# Fitting a helical minibinder to PotA

A protein surface that mixes exposed hydrophobic groups with acidic and basic side chains poses a double problem. A binder must cover the nonpolar parts while compensating any charged group that it deprives of water. The site considered here, on the spermidine/putrescine import ATP-binding protein PotA from Bacillota, was such a surface.

Target sequence: MTYITEPKNAFVAKFIGESNIVNGIMLEDFVVEFAGGTFKCVDRGFNKMEEVDVVIRPEDLEIAPLEESLLKGTVTSVTFKGVHYEMMVKDGNIDWMVHSTIMKPIGTEIGMNVLPDNIHIMKKVIKK

Starting minibinder, 75 residues: YEFLYNRLRSEFRSGKIDLDDLVMRALRVYEAIKADIQAAAESSEDLQARIQELLFWKKKVSDLVIAILKQIQAQ

Predicted starting complex, target first:
């Protein structure tokens, strides 16, 4: 207990732990590659082909039909959190956390979309 | 929460504040909003309008936290 890191580090670590963080590559300003696809984003100022952390909040993933979706995966868990469901959705080596008022049964393959404004690009020094 | 958010955003835009302190203060507000959402969800009262307002400010504050973190990385 003790020596817990500085309070700001603990709060930041908690916030980051509640976010989806996946590896990405900035192909050019406003264009990022992650999860096997290429996505428009609103960030700039990275080196071309720079490896980055892609940060997406669970509430910003929108459940959608597979045919209308840029991301996909299979629901592996569903937990009711009072005002939303928290679902884990697996796509190969990526586990997506989704917060939604809509739940899908475990085992269901679903689509997910995210607006460019909600795709956050950060340098790789973030962890925890 | 609108007042707290506006104060935090004003201080962020000023560029004259310790960003480590600012992100900590923003995260304290974020956690307070989460606690209020949980309390409202556990209430026997119909607090749907309050929950929607809390979710709105939770989103605004989380976006601000991320903006602050991006600025910290740029230093």
């Amino acid at each position: 207990m003790t020596y817990i890191t500085e309070p700001k580090n603990a709060f930041v670590a908690k916030f980051i732990g509640e976010s989806n963080i996946v590896n990405g590559i900035m192909l050019e300003d406003f264009v990022v590659e992650f999860a096997g696809g290429t996505f428009k984003c609103v960030d700039r100022g990275f080196n071309k082909m720079e490896e980055v952390d892609v940060v997406i909040r669970p509430e910003d993933l929108e459940i959608a039909p597979l045919e209308e979706s840029l991301l996909k995966g299979t629901v592996t868990s569903v937990t009711f959190k009072g005002v939303h469901y928290e679902m884990m959705v697996k796509d190969g080596n990526i586990d997506w956390m989704v917060h939604s008022t809509i739940m899908k049964p475990i085992g269901t393959e679903i689509g997910m979309n995210v607006l460019p404004d909600n795709i956050h690009i950060m340098k790789k020094v973030i962890k925890k | 929460y609108e007042f707290l958010y506006n104060r935090l955003r004003s201080e962020f835009r000023s560029g004259k504040i310790d960003l480590d302190d600012l992100v900590m203060r923003a995260l304290r507000v974020y956690e307070a909003i989460k606690a209020d959402i949980q309390a409202a969800a556990e209430s026997s009262e119909d607090l749907q309008a309050r929950i929607q307002e809390l979710l709105f400010w939770k989103k605004k504050v989380s976006d601000l936290v991320i903006a602050i973190l991006k600025q910290i990385q740029a230093q």

All structures and binding outcomes below were computed, not measured. In the starting model, binder helix 2 lay against target F11, V12 and F15, while helix 3 ran past target F15, R57, H120 and M122. Each mutant was compared with the parent sequence, meaning the best design up to that point.

## Mutant 1: L27R

The predicted binding call for L27R was a loss. On binder helix 2, leucine had rested against target F11, V12 and F15. Arginine kept only F11 of these and lay against target K14, another positive charge. Poorer hydrophobic coverage and repulsion probably both contributed, and L27 was retained.

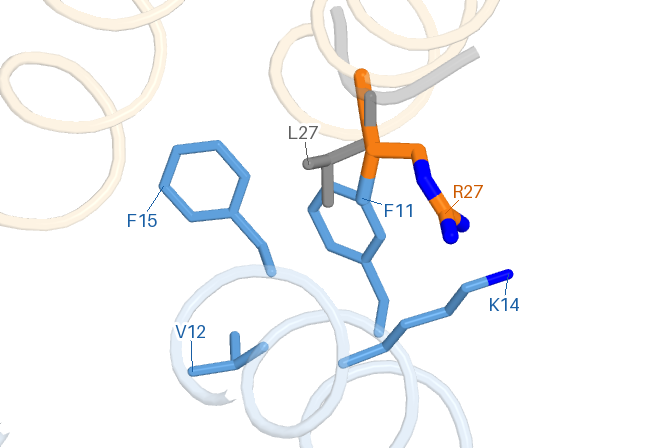
Binder change L27R, with the old side chain in gray, the new one in orange and target F11, V12, K14 and F15 in blue. These views use one predicted model apiece and draw its polar contacts as dashes; some don't hold up in repeat predictions, and the text doesn't count them.

## Mutant 2: Y30T

With Y30T present, the binder's hold was predicted to loosen greatly. This helix 2 tyrosine had contacted target F15 and hydrogen-bonded to target R57. Threonine was presumably too short for either role, but the mutant could not be placed reliably on the target, so its contacts were unknown. Y30 stayed.

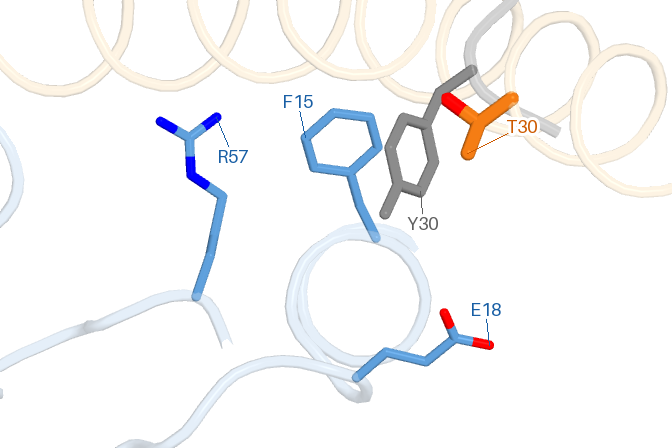
Binder change Y30T with target F15, E18 and R57.

## Mutant 3: K59H

The K59H change helped predicted binding. On helix 3, lysine had formed a salt bridge with target D60 and a hydrogen bond with target N118. Histidine instead hydrogen-bonded to target R57 and D60, made a backbone hydrogen bond with R57, and nestled against R57 and E59.

Nearby, binder S62 gained a hydrogen bond and binder D63 a salt bridge to target R57, while binder Y30 switched its hydrogen bond to target E18. A compact, largely neutral ring that can donate and accept hydrogen bonds plausibly suited this patch of mixed charge. K59H entered the parent sequence.

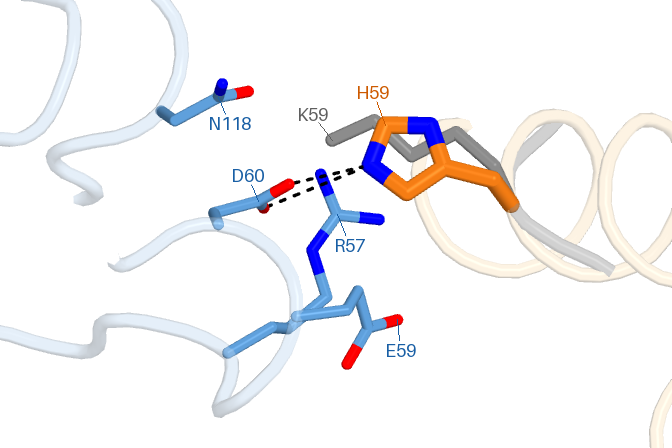
Binder change K59H with target R57, E59, D60 and N118.

## Mutant 4: I66Q

Placed in the parent sequence, I66Q appeared strongly unfavorable to modelled binding. Isoleucine on helix 3 had touched target F15, R57 and H120, whereas glutamine touched only H120. The polar amide was probably a poor cover for this largely nonpolar surface. Salt bridges from binder D20 and K58 to target K8 and E59, respectively, also disappeared, and the change was dropped.

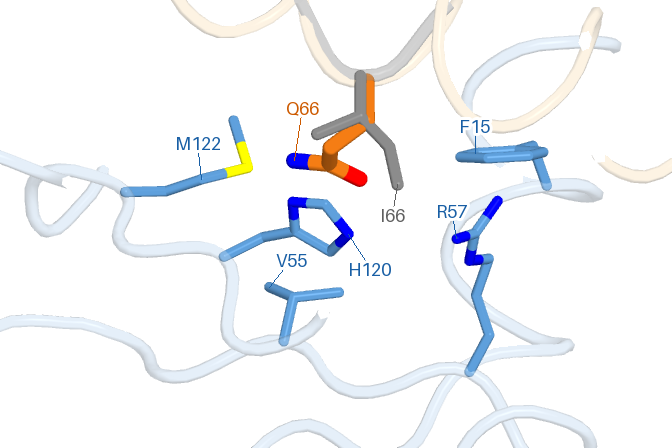
Binder change I66Q with target F15, V55, R57, H120 and M122.

## Mutant 5: H59D

The sequence containing H59D was predicted to bind far more loosely. Aspartate lost the histidine's hydrogen bonds and put a negative charge beside target E59 and D60, which likely repelled it. The salt bridge between binder D63 and target R57 also broke. H59 was kept.

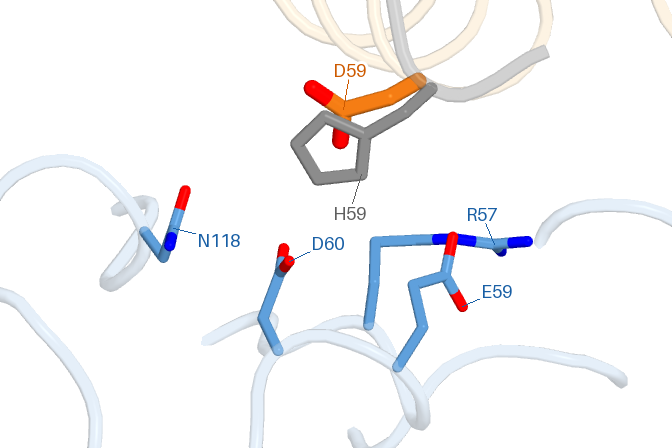
Binder change H59D with target R57, E59, D60 and N118.

## Mutant 6: S62M

The S62M variant was a worse predicted binder than the parent sequence. Serine on helix 3 had sat against target F15 and hydrogen-bonded to target R57. Methionine touched both but lacked that bond, and binder Y30 and V65 lost contact with F15. The longer side chain may have crowded its neighbors, and S62 remained.

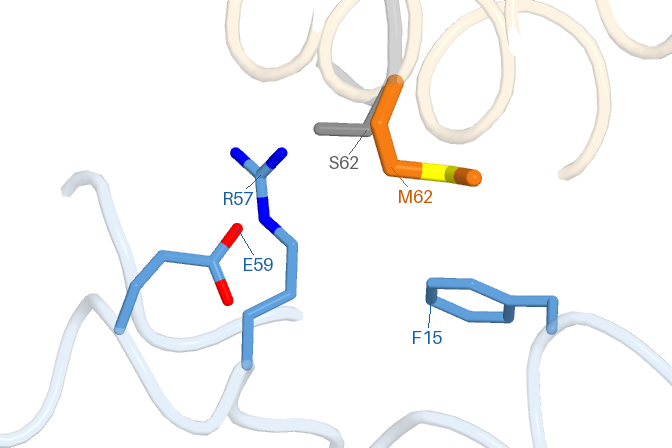
Binder change S62M with target F15, R57 and E59.

## Mutant 7: I66W

The computed binding call for I66W was essentially no change. Tryptophan kept target F15 and H120 and reached I16, V55 and M122, but gave up R57. Binder H59 also lost its backbone hydrogen bond with target R57, and binder K58 its salt bridge with target E59. Wider nonpolar contact may have been offset by these losses, and the parent sequence stood.

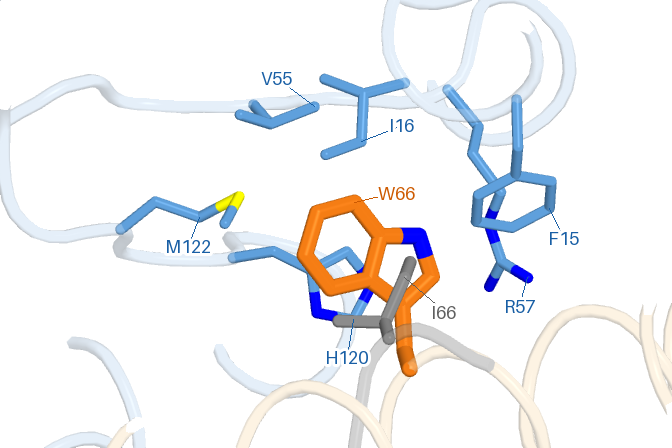
Binder change I66W with target F15, I16, V55, R57, H120 and M122.

## Mutant 8: I66S

With I66S present, the modelled hold on the target loosened sharply. Like glutamine, serine retained target H120 but lost F15 and R57, and the hydrogen bonds from binder H59 to target R57 vanished too. A small polar group apparently left this site underfilled. The change was discarded.

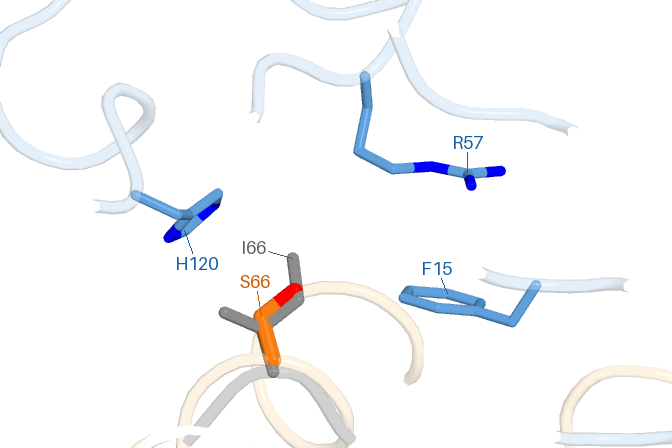
Binder change I66S with target F15, R57 and H120.

## Mutant 9: V65I

The V65I change was roughly neutral for predicted binding. Either side chain at this helix 3 position leaned on target F15, which binder L69 now also reached. There seemed to be room for an extra methylene group but little reward for it, so V65 stayed.

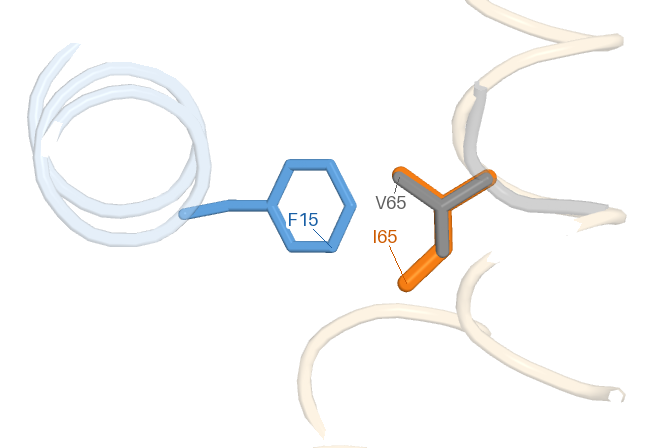
Binder change V65I with target F15.

## Mutant 10: K70N

In the parent sequence, K70N seemed highly unfavorable to computed binding. This helix 3 lysine had formed a salt bridge with target D43 and had lain against target H120, hydrogen-bonding to it. Asparagine instead bonded to the backbone of target I121 and touched M122. These contacts apparently could not replace those of a long, positively charged side chain. K70 was retained.

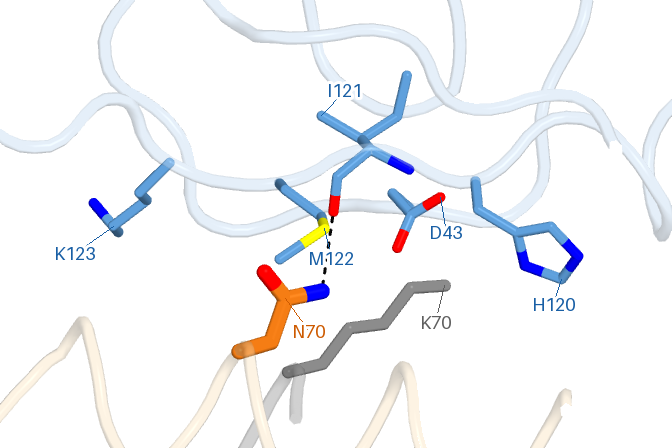
Binder change K70N with target D43, H120, I121, M122 and K123.

## Mutant 11: I66F

The sequence containing I66F was predicted to bind much more tightly. Phenylalanine preserved the isoleucine's contacts with target F15, R57 and H120 and added V55 and M122. Binder S62, L69 and K70 also settled against target R57, F15 and D43, respectively.

Tryptophan had likewise reached V55 and M122, but had sacrificed interactions around target R57 and E59. The smaller phenyl ring probably filled the site without disturbing that polar network. I66F joined K59H in the parent sequence.

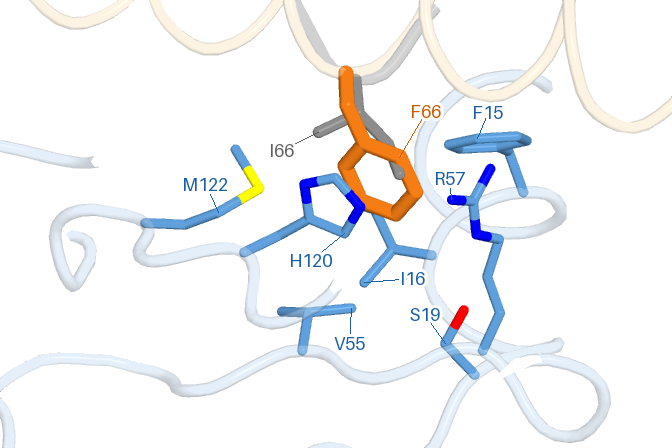
Binder change I66F with target F15, V55, R57, H120 and M122 among the surrounding residues.

## Mutant 12: Q71R

The Q71R variant was predicted to be about as good a binder as the parent sequence. Neither side chain at this helix 3 position engaged the target consistently, so the added charge presumably had no partner there. The change was not adopted.

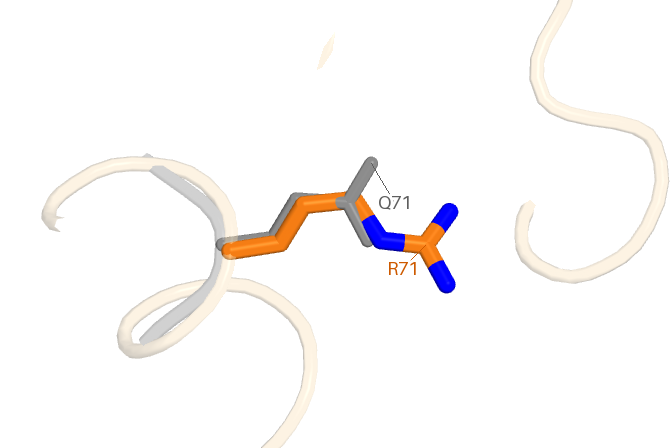
Binder change Q71R, with no target residue near enough to be drawn.

## Mutant 13: S62L

The predicted binding call for S62L was a large loss. Leucine still touched target F15 but lost the serine's contact and hydrogen bond with target R57. The binder shifted, and its D20 and M24 no longer rested on target K8, nor M24 on F11. Together with S62M, this suggested that the position needed a small hydrogen-bonding residue. S62 stayed.

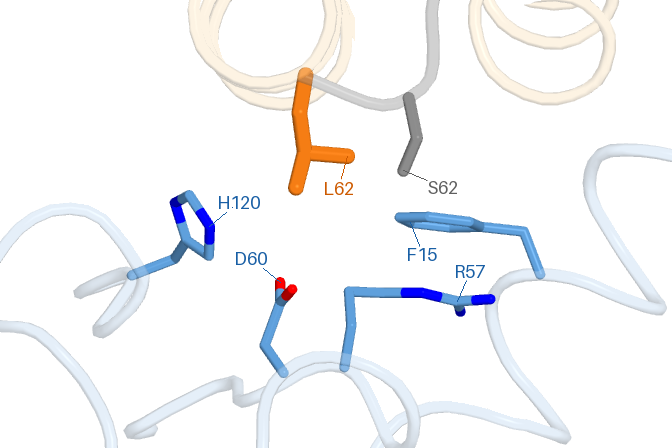
Binder change S62L with target F15, R57, D60 and H120.

## Mutant 14: L47M

With L47M present, the binder's expected hold stayed about the same. The residue lay in a binder loop, where neither leucine nor methionine made lasting contact with the target. The parent sequence was left unchanged.

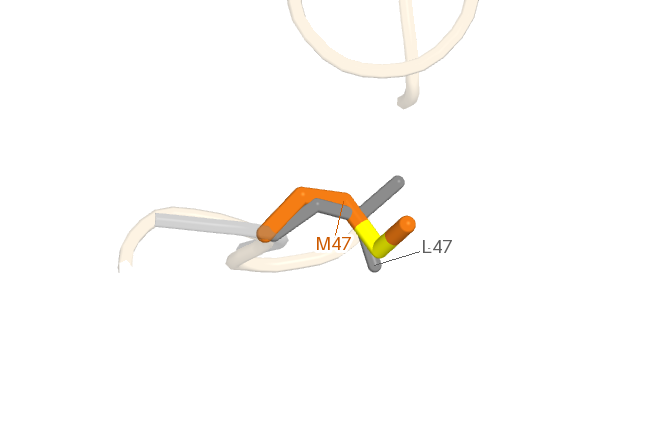
Binder change L47M, with no target residue close enough to appear.

## Mutant 15: V65F

The V65F change badly hurt predicted binding. Phenylalanine kept the valine's contact with target F15 and added V12, but binder L27, F66 and L69 lost their contacts with target V12, M122 and F15, respectively. The ring probably won its place by displacing useful neighbors. V65 was kept.

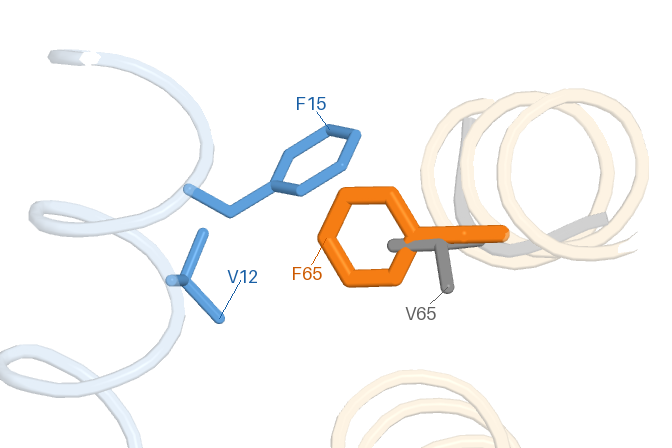
Binder change V65F with target V12 and F15.

## Mutant 16: H59K

Placed in the parent sequence, H59K appeared strongly unfavorable to modelled binding. The restored lysine regained its bonds to target D60 and N118, but set a positive charge near target R57, where histidine had hydrogen-bonded. Binder Y30 also lost its bond to target E18. The preference for histidine thus persisted alongside binder F66, and H59 remained.

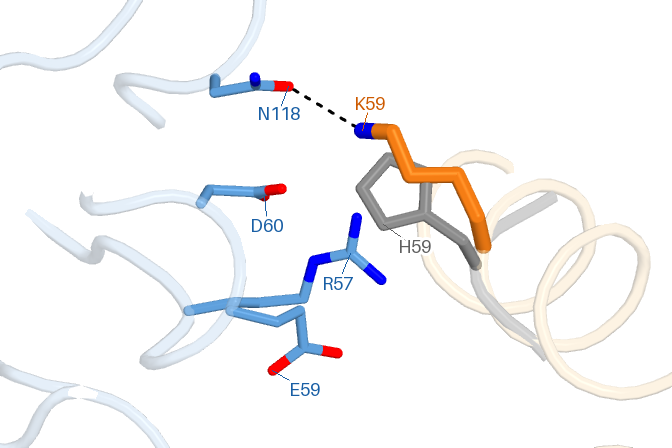
Binder change H59K with target R57, E59, D60 and N118.

## Mutant 17: H59Y

The sequence containing H59Y was computed to bind much more loosely. Tyrosine kept the backbone hydrogen bond with target R57 and the contact with E59, but lost the other hydrogen bonds to R57 and D60. The salt bridge from binder K58 to target E59 also disappeared. An aromatic ring alone seemed insufficient without histidine's well-placed nitrogens, and the change was rejected.

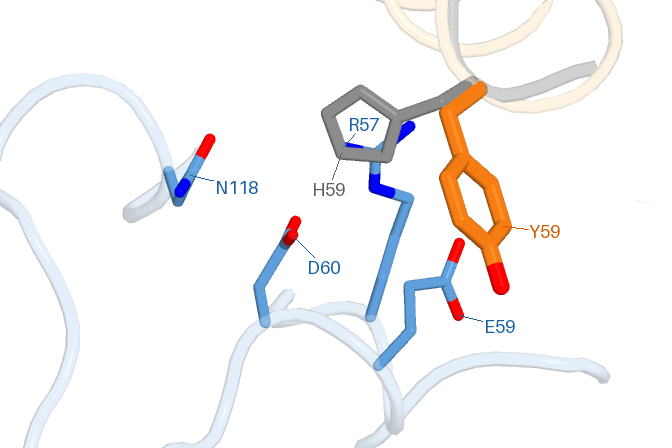
Binder change H59Y with target R57, E59, D60 and N118.

## The final design: K59H/I66F

The best design overall carried K59H/I66F. It was predicted to bind far better than the starting sequence, and its interface was modelled with confidence.

Final sequence: YEFLYNRLRSEFRSGKIDLDDLVMRALRVYEAIKADIQAAAESSEDLQARIQELLFWKHKVSDLVFAILKQIQAQ

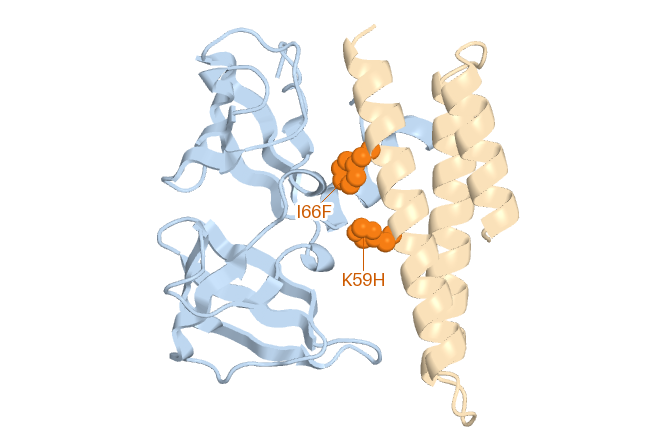
The whole final complex, with the target pale blue, the binder pale orange and the K59H/I66F side chains as orange spheres.

## What the target wanted from a binder

The predictions favored a hydrophobic center around target F15, covered by binder L27, Y30, V65, F66 and L69. Size mattered: binder position 66 did best with phenylalanine and gained nothing from tryptophan, while position 65 accepted valine or isoleucine.

Around that center, they favored specific polar partners: histidine at binder position 59 for target R57 and D60, serine at 62 for target R57, and lysine at 70 for target D43 and H120.

On the binder, they argued against arginine at 27, short replacements at 30 or 70, polar residues at 66, added bulk at 62, a ring at 65, and lysine, aspartate or tyrosine at 59. The changes at 47 and 71, outside the contact surface, made little difference.